# Designing a minibinder against a bacterial RidA protein

The target is a bacterial protein of the RidA family. Its modelled binding site is mostly helical, with neighbouring loops and strands, and mixes nonpolar patches with charged side chains.

Target sequence: MSAKQGFSTADAPQPVGAFSQAVRAGDFIFVAGQGPIDPATGAVVGATIGEQTVKTLQNLATILSAAGASLDDVVKVTAHLADLDHFRAYDDAYRPFFAEPRPVRTTVGSGLIGILVEIDVIAYAPPAGT

The binder has 89 residues, forming two main helices and an acidic tail.

Starting sequence: MSKEEEKRKLKEEIAALEKFIRALVAADVIVRKSAFANPNNPNGPDYQRVRAFLFLASLIVVQIIKLIRAIMRALGLDDDDDDDDDILQ

All structures and outcomes here are computed, and none comes from an experiment. Each trial makes replacements in the parent, the best design so far, and is judged against it.

## Trial 1: R32Y

Binder Arg32, in helix 1, forms a salt bridge with target Asp11, hydrogen-bonds to target Thr9 and Ser65, and rests against target Thr62. What does R32Y do?

Computed binding goes down sharply, and the parent stays. No reliable complex emerges, but tyrosine probably cannot reproduce the polar contacts of a long, flexible, positive side chain.

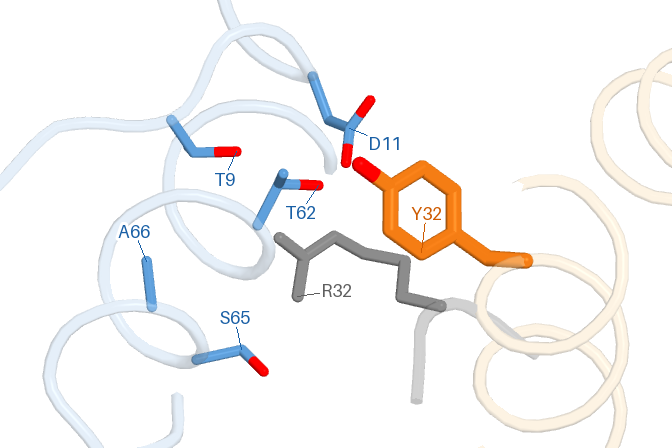
R32Y laid onto the parent's pose near target Thr9, Asp11, Thr62 and Ser65, with the old side chain gray, the new one orange and target residues blue. Dashes in these pictures mark polar contacts in a single prediction; the text follows the consensus of the predictions, so the two can differ.

## Trial 2: L59R and R73H

In binder helix 2, Leu59 touches target Glu51 and Val54, while Arg73 lies near the similarly charged target Arg88. How do L59R and R73H fare?

The pair is predicted to be very damaging and is dropped. The binder's placement becomes uncertain. A long, charged residue may suit target Val54 poorly, though the histidine could also contribute.

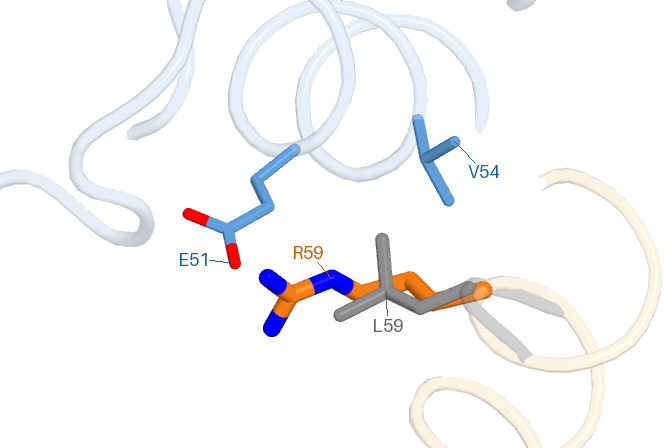
L59R laid onto the parent's pose, beside target Glu51 and Val54.

## Trial 3: R32V and R51Y

Binder Arg51, in helix 2, hydrogen-bonds to the target's Asp11 backbone and Thr62, close to the positive target Lys55. Binder Arg32 engages target Thr9, Asp11, Thr62 and Ser65. What follows from R32V with R51Y?

A large predicted loss leaves the parent in place. No dependable pose is found. Losing the polar contacts of Arg32 might suffice, as trial 1 suggests, so this says little about position 51.

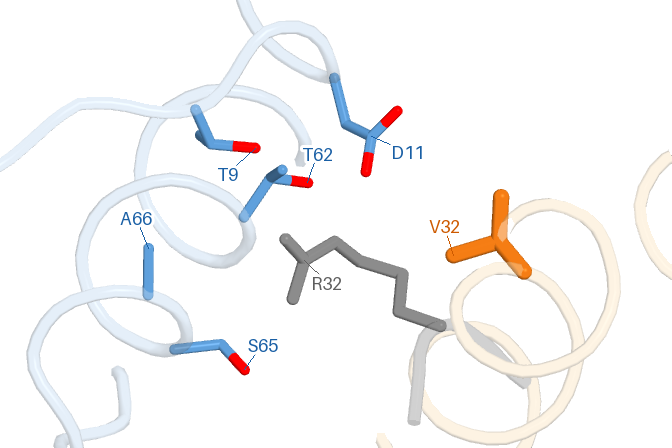
R32V laid onto the parent's pose, near target Thr9, Asp11, Thr62 and Ser65.

## Trial 4: K33T and V62D

Binder Lys33, in helix 1, grazes target Ser65, and binder Val62, in helix 2, sits against target Ala93. What is the effect of K33T with V62D?

They are predicted to diminish binding greatly and are discarded. Although the pose is unresolved, aspartate is the likelier cause, because burying a charge against a nonpolar surface costs it favourable contact with water.

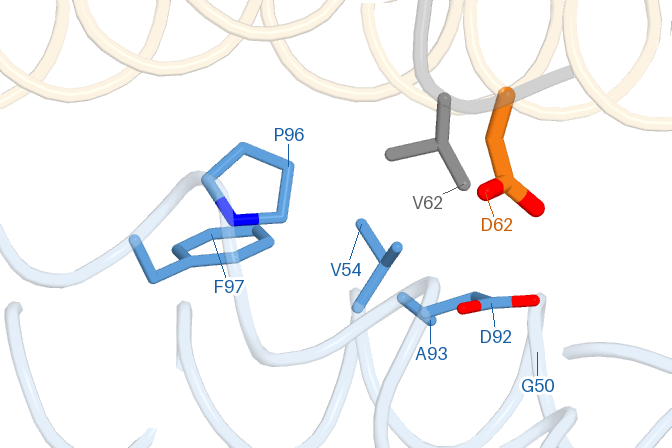
V62D with target Val54, Asp92, Ala93, Pro96 and Phe97.

## Trial 5: K66E

Binder Lys66, in helix 2, lies against target Asp92. What happens when K66E reverses its charge?

The reversal is predicted to be tolerated, with no gain to displace the parent. Glu66 still touches target Asp92 despite their like charges, and binder Arg22 loses contact with target Phe98. A positive charge at position 66 appears unnecessary.

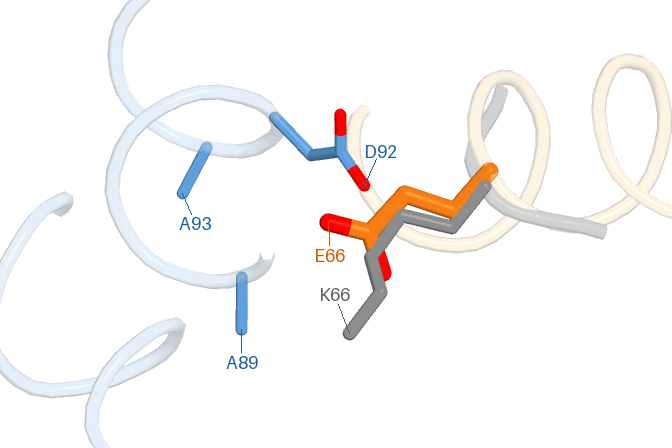
K66E beside target Ala89, Asp92 and Ala93.

## Trial 6: R51L and L59F

Binder Arg51 hydrogen-bonds to target Asp11 and Thr62, and binder Leu59 meets target Glu51 and Val54. How does the design respond to R51L with L59F?

Computed binding falls steeply, so neither is kept. There is no trustworthy structure to inspect. Phenylalanine may be too bulky at position 59, or leucine ill suited to the polar surroundings of position 51.

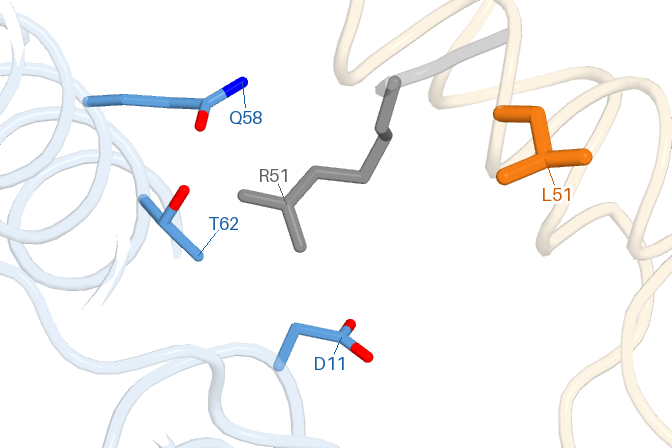
R51L laid onto the parent's pose, near target Asp11, Gln58 and Thr62.

## Trial 7: R22I and F55V

Binder Arg22, in helix 1, hydrogen-bonds to the target's Pro96 backbone and touches its Phe97, Phe98 and Ala99. Binder Phe55, in helix 2, covers target Val45, Val54 and Lys55. What do R22I and F55V do?

The predicted loss is large, and the parent stands. The variant has no convincing placement. Both new side chains are shorter and may leave gaps at the interface, but their effects cannot be separated.

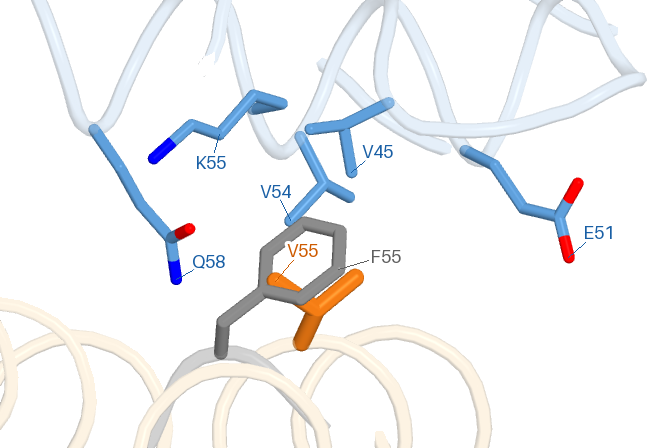
F55V among target Val45, Glu51, Val54, Lys55 and Gln58.

## Trial 8: I21N

Binder Ile21, in helix 1, rests on target Pro96 and Phe97. What comes of the polar replacement I21N?

It is predicted to be advantageous, and the variant becomes the parent. Asn21 keeps both contacts and adds a hydrogen bond to the target's Pro96 backbone, while binder Arg22 loses its own bond there. The backbone of binder Gln89 also gains a hydrogen bond to target Thr106. Asparagine plausibly helps by satisfying a backbone carbonyl while preserving the packing.

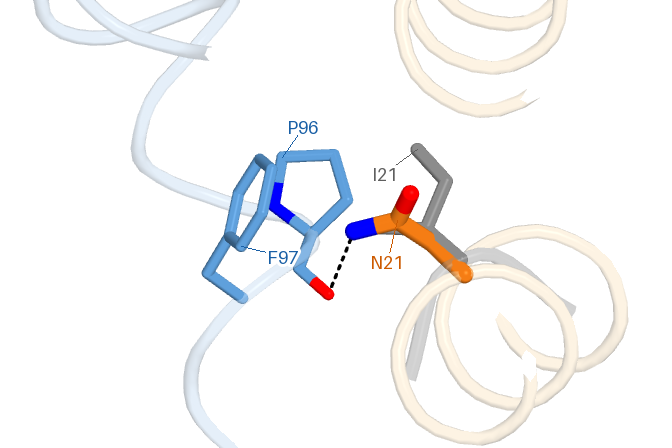
I21N beside target Pro96 and Phe97.

## Trial 9: R22K and Y47F

Binder Arg22 now lies along target Phe97, Phe98 and Ala99. Binder Tyr47, in helix 2, touches and hydrogen-bonds to target Asp11. How do the conservative replacements R22K and Y47F fare?

Together they are predicted to be severely damaging, and both are rejected. No reliable pose remains. Phenylalanine lacks the hydroxyl that bonded to target Asp11, and lysine lacks arginine's broad, flat end; either difference could matter.

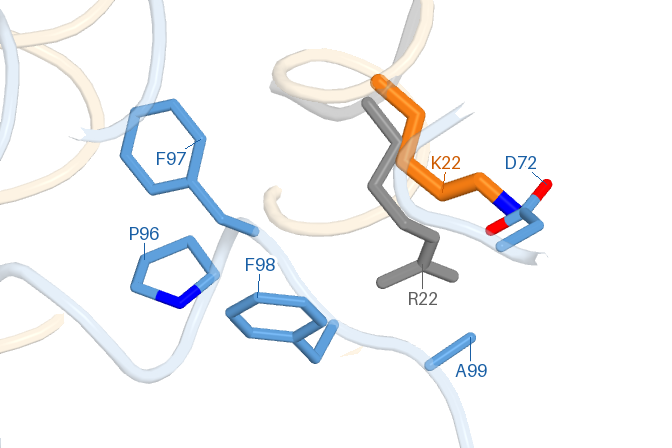
R22K near target Asp72, Pro96, Phe97, Phe98 and Ala99.

## Trial 10: D85A

Asp85, in the binder's tail, only brushes target Phe87. What does D85A change?

Computed binding is about level, and the parent is retained. Ala85 finds no lasting partner, and the bond from binder Gln89 to target Thr106 disappears. Neither that bond nor the aspartate seems to contribute much.

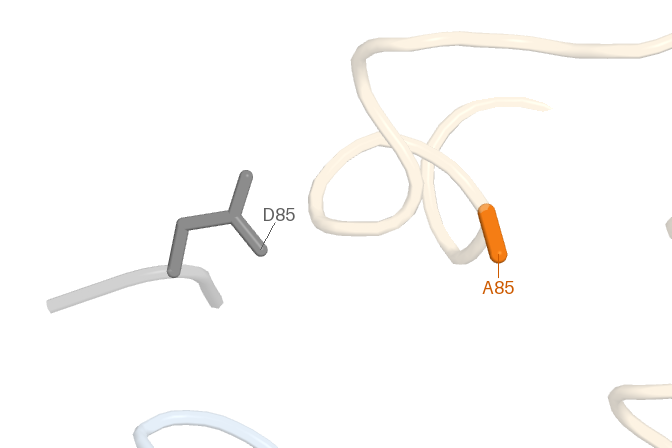
D85A with the parent laid onto the new pose and no target residue close enough to draw.

## Trial 11: R69L

Binder Arg69, in helix 2, sits near another positive residue, target Arg95. What happens when R69L removes its charge?

The replacement is predicted to be neutral and is not adopted. Leu69 makes only glancing contact with target Asp92 and Arg95. Binder Glu18 gains a salt bridge to target Arg95, while binder Gln89 loses its bond to target Thr106. Any relief of repulsion appears small or offset.

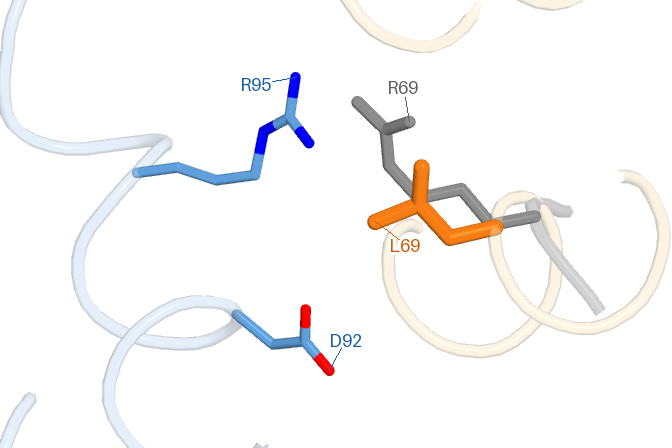
R69L beside target Asp92 and Arg95.

## Trial 12: N21D and D84M

Binder Asn21 touches target Pro96 and Phe97 and bonds to the proline's backbone. In the tail, binder Asp84 forms a salt bridge with target Arg95, near the negative target Asp91. What results from N21D with D84M?

Computed binding drops far below that of the parent, which stays. The complex is too uncertain to read. Charged aspartate cannot donate asparagine's hydrogen bond to a carbonyl, a plausible cause, although the tail replacement may share the blame.

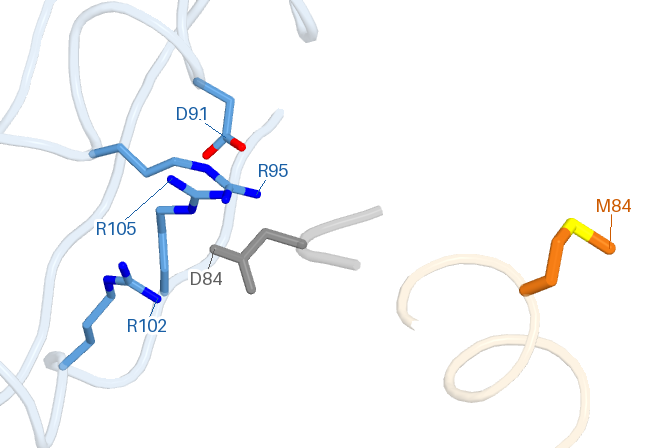
D84M laid onto the parent's pose, near target Asp91, Arg95, Arg102 and Arg105.

## Trial 13: E18S

Binder Glu18, in helix 1, leans on target Pro96. How does E18S affect the design?

Predicted binding hardly moves, so the parent is unchanged. Ser18 still reaches target Pro96, suggesting that this contact needs neither length nor charge. The bond from binder Gln89 to target Thr106 is again lost.

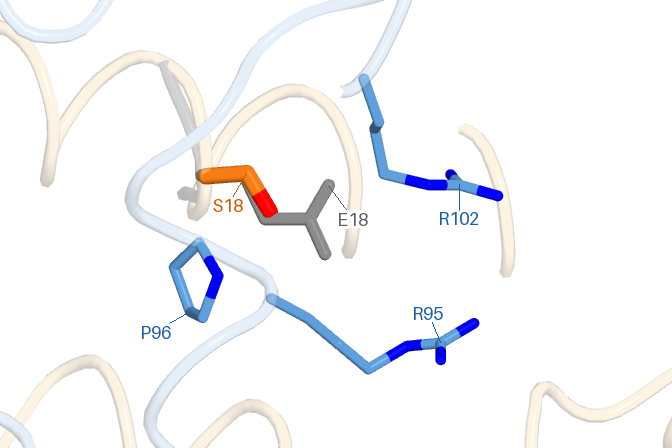
E18S with target Arg95, Pro96 and Arg102.

## Trial 14: D82Q and D86N

In the binder's tail, Asp82 forms a salt bridge with target Arg95, and Asp86 skims target Phe87. What happens when D82Q and D86N neutralise both?

The pair is predicted to be tolerated but brings no gain and is left behind. Neither amide holds a steady contact, and binder Gln89 lets go of target Thr106. These tail interactions may be too exposed or mobile to add much.

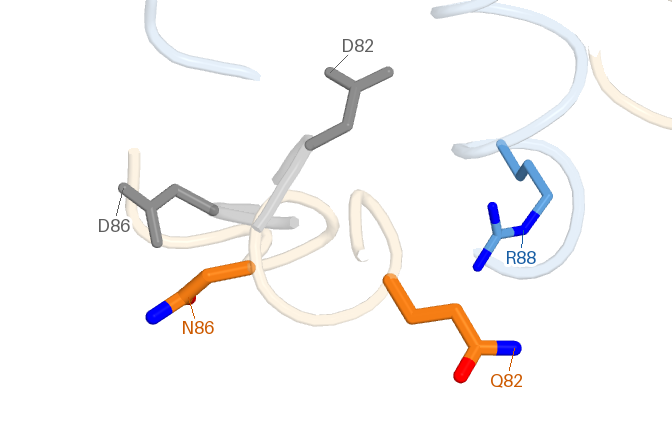
D82Q and D86N near target Arg88, with the parent laid onto the new pose.

## Trial 15: R51A and K66A

Binder Arg51 hydrogen-bonds to target Asp11 and Thr62 near target Lys55, and binder Lys66 touches target Asp92. What does trimming both, through R51A and K66A, do?

It is predicted to boost binding, and both replacements enter the parent. Ala51 has no steady contact, while Ala66 still meets target Asp92. Binder Arg32 trades its salt bridge with target Asp11 for a bond to that residue's backbone and approaches target Lys55. Binder Val29 shifts from target Ser65 to Ala61, and binder Arg22 leaves target Phe98.

Removing Arg51 may ease crowding and repulsion, letting Arg32 take over the backbone bond, though neither alanine is tested alone.

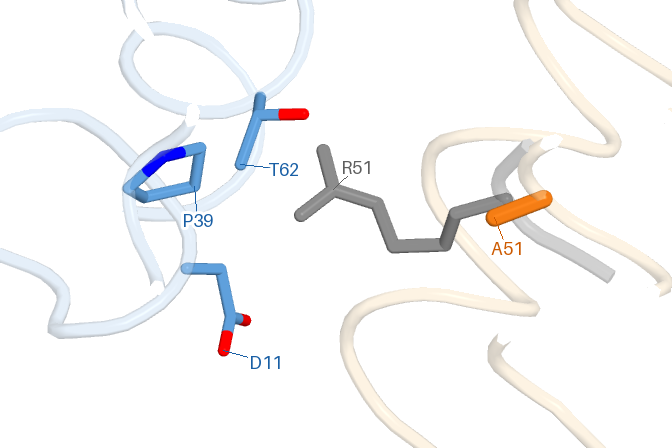
R51A near target Asp11, Pro39 and Thr62.

## Trial 16: P42K and L59V

Binder Pro42, in the loop between the helices, has no regular target contact, and binder Leu59 now touches only target Glu51. What follows from P42K with L59V?

Computed binding goes up, making this the new parent. Lys42 finds no steady partner, but Val59 meets both target Glu51 and Val54. Binder Phe36 gains contact with target Ala40, binder Phe55 with target Gln58, and binder Asp84 pairs with target Arg88. Binder Glu18 loses a salt bridge to target Arg102, and binder Lys33 a hydrogen bond to target Ser65.

Compact valine may let the helix settle better, consistent with the predicted losses involving bulkier residues here. A contribution from Lys42 remains possible.

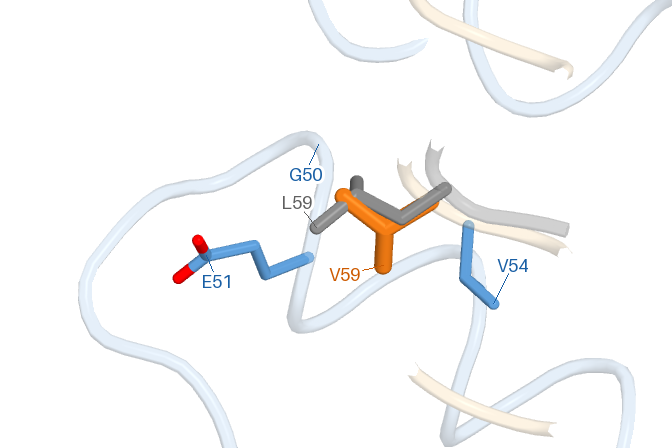
L59V beside target Gly50, Glu51 and Val54.

## Trial 17: D84N and D85A

Binder Asp84 now forms a salt bridge with target Arg88, while its neighbour Asp85 has no stable contact. How do D84N and D85A fare?

Computed binding stays much the same, and the parent remains. Asn84 has no steady partner and Ala85 just reaches target Phe87, so this salt bridge also looks dispensable.

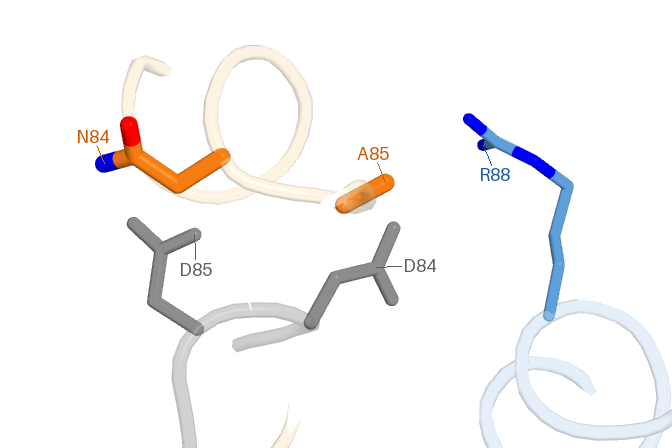
D84N and D85A near target Arg88, with the parent laid onto the new pose.

## Trial 18: R32K and D84N

Binder Arg32 hydrogen-bonds to the target's Asn59 and Asp11 backbone, touching both residues and target Thr62. Binder Asp84 pairs with target Arg88. What is the effect of R32K with D84N?

The result is a predicted loss, and the pair is set aside. Lys32 touches target Asp11 and bonds to target Thr62, but lacks arginine's hydrogen bonds. Asn84 hydrogen-bonds to target Arg88. Binder Phe36 leaves target Pro39 and Ala40, although binder Glu18 and Val29 regain target Arg102 and Ser65, respectively.

Since D84N is tolerated in trial 17, lysine is the likelier cause. Position 32 seems to need arginine's branched hydrogen-bonding group, beyond a positive charge.

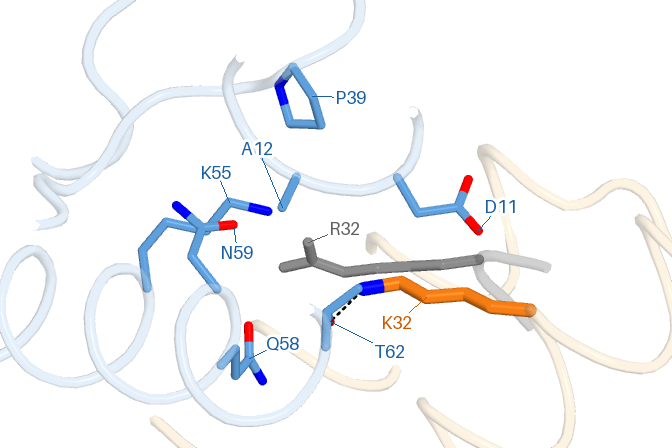
R32K among target Asp11, Pro39, Lys55, Asn59 and Thr62.

## The final design and what the target wants

The best design comes from trial 16 and carries I21N, P42K, R51A, L59V and K66A. Its predicted binding is far better than the starting design's, and its interface is modelled with confidence.

Final sequence: MSKEEEKRKLKEEIAALEKFNRALVAADVIVRKSAFANPNNKNGPDYQRVAAFLFLASVIVVQIIALIRAIMRALGLDDDDDDDDDILQ

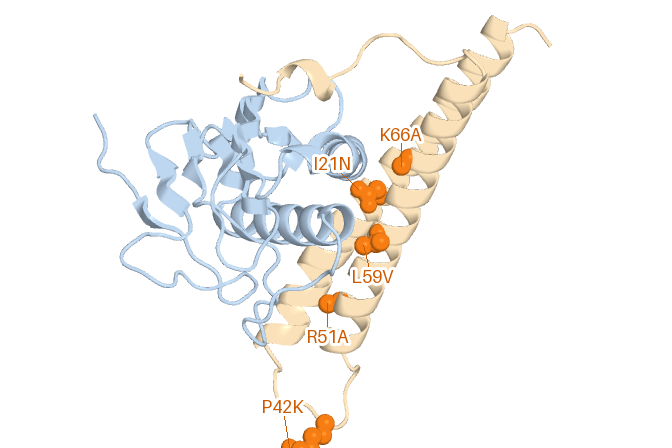
The final complex, with the target pale blue, the binder pale orange and side chains that differ from the start as orange spheres.

In binder helix 1, the predictions favor asparagine at 21, bonding to the target's Pro96 backbone, and arginine at 32, bonding to target Asp11 and Asn59. Binder Val25, Val29 and Phe36 supply nonpolar contacts, though none is varied.

In binder helix 2, they favor phenylalanine at 55 and compact valine at 59 around target Val54, valine at 62 against target Ala93 and Pro96, and alanines at 51 and 66. These preferences rest on paired replacements and are less certain. Binder positions 18, 66 and 69 and several tail aspartates tolerate changes in charge.

The predictions argue against replacing binder Arg32, even with lysine. With the same caution about pairs, they also disfavor aspartate at binder positions 21 or 62, bulky residues at 59, and disturbing binder Arg22 together with Tyr47 or Phe55.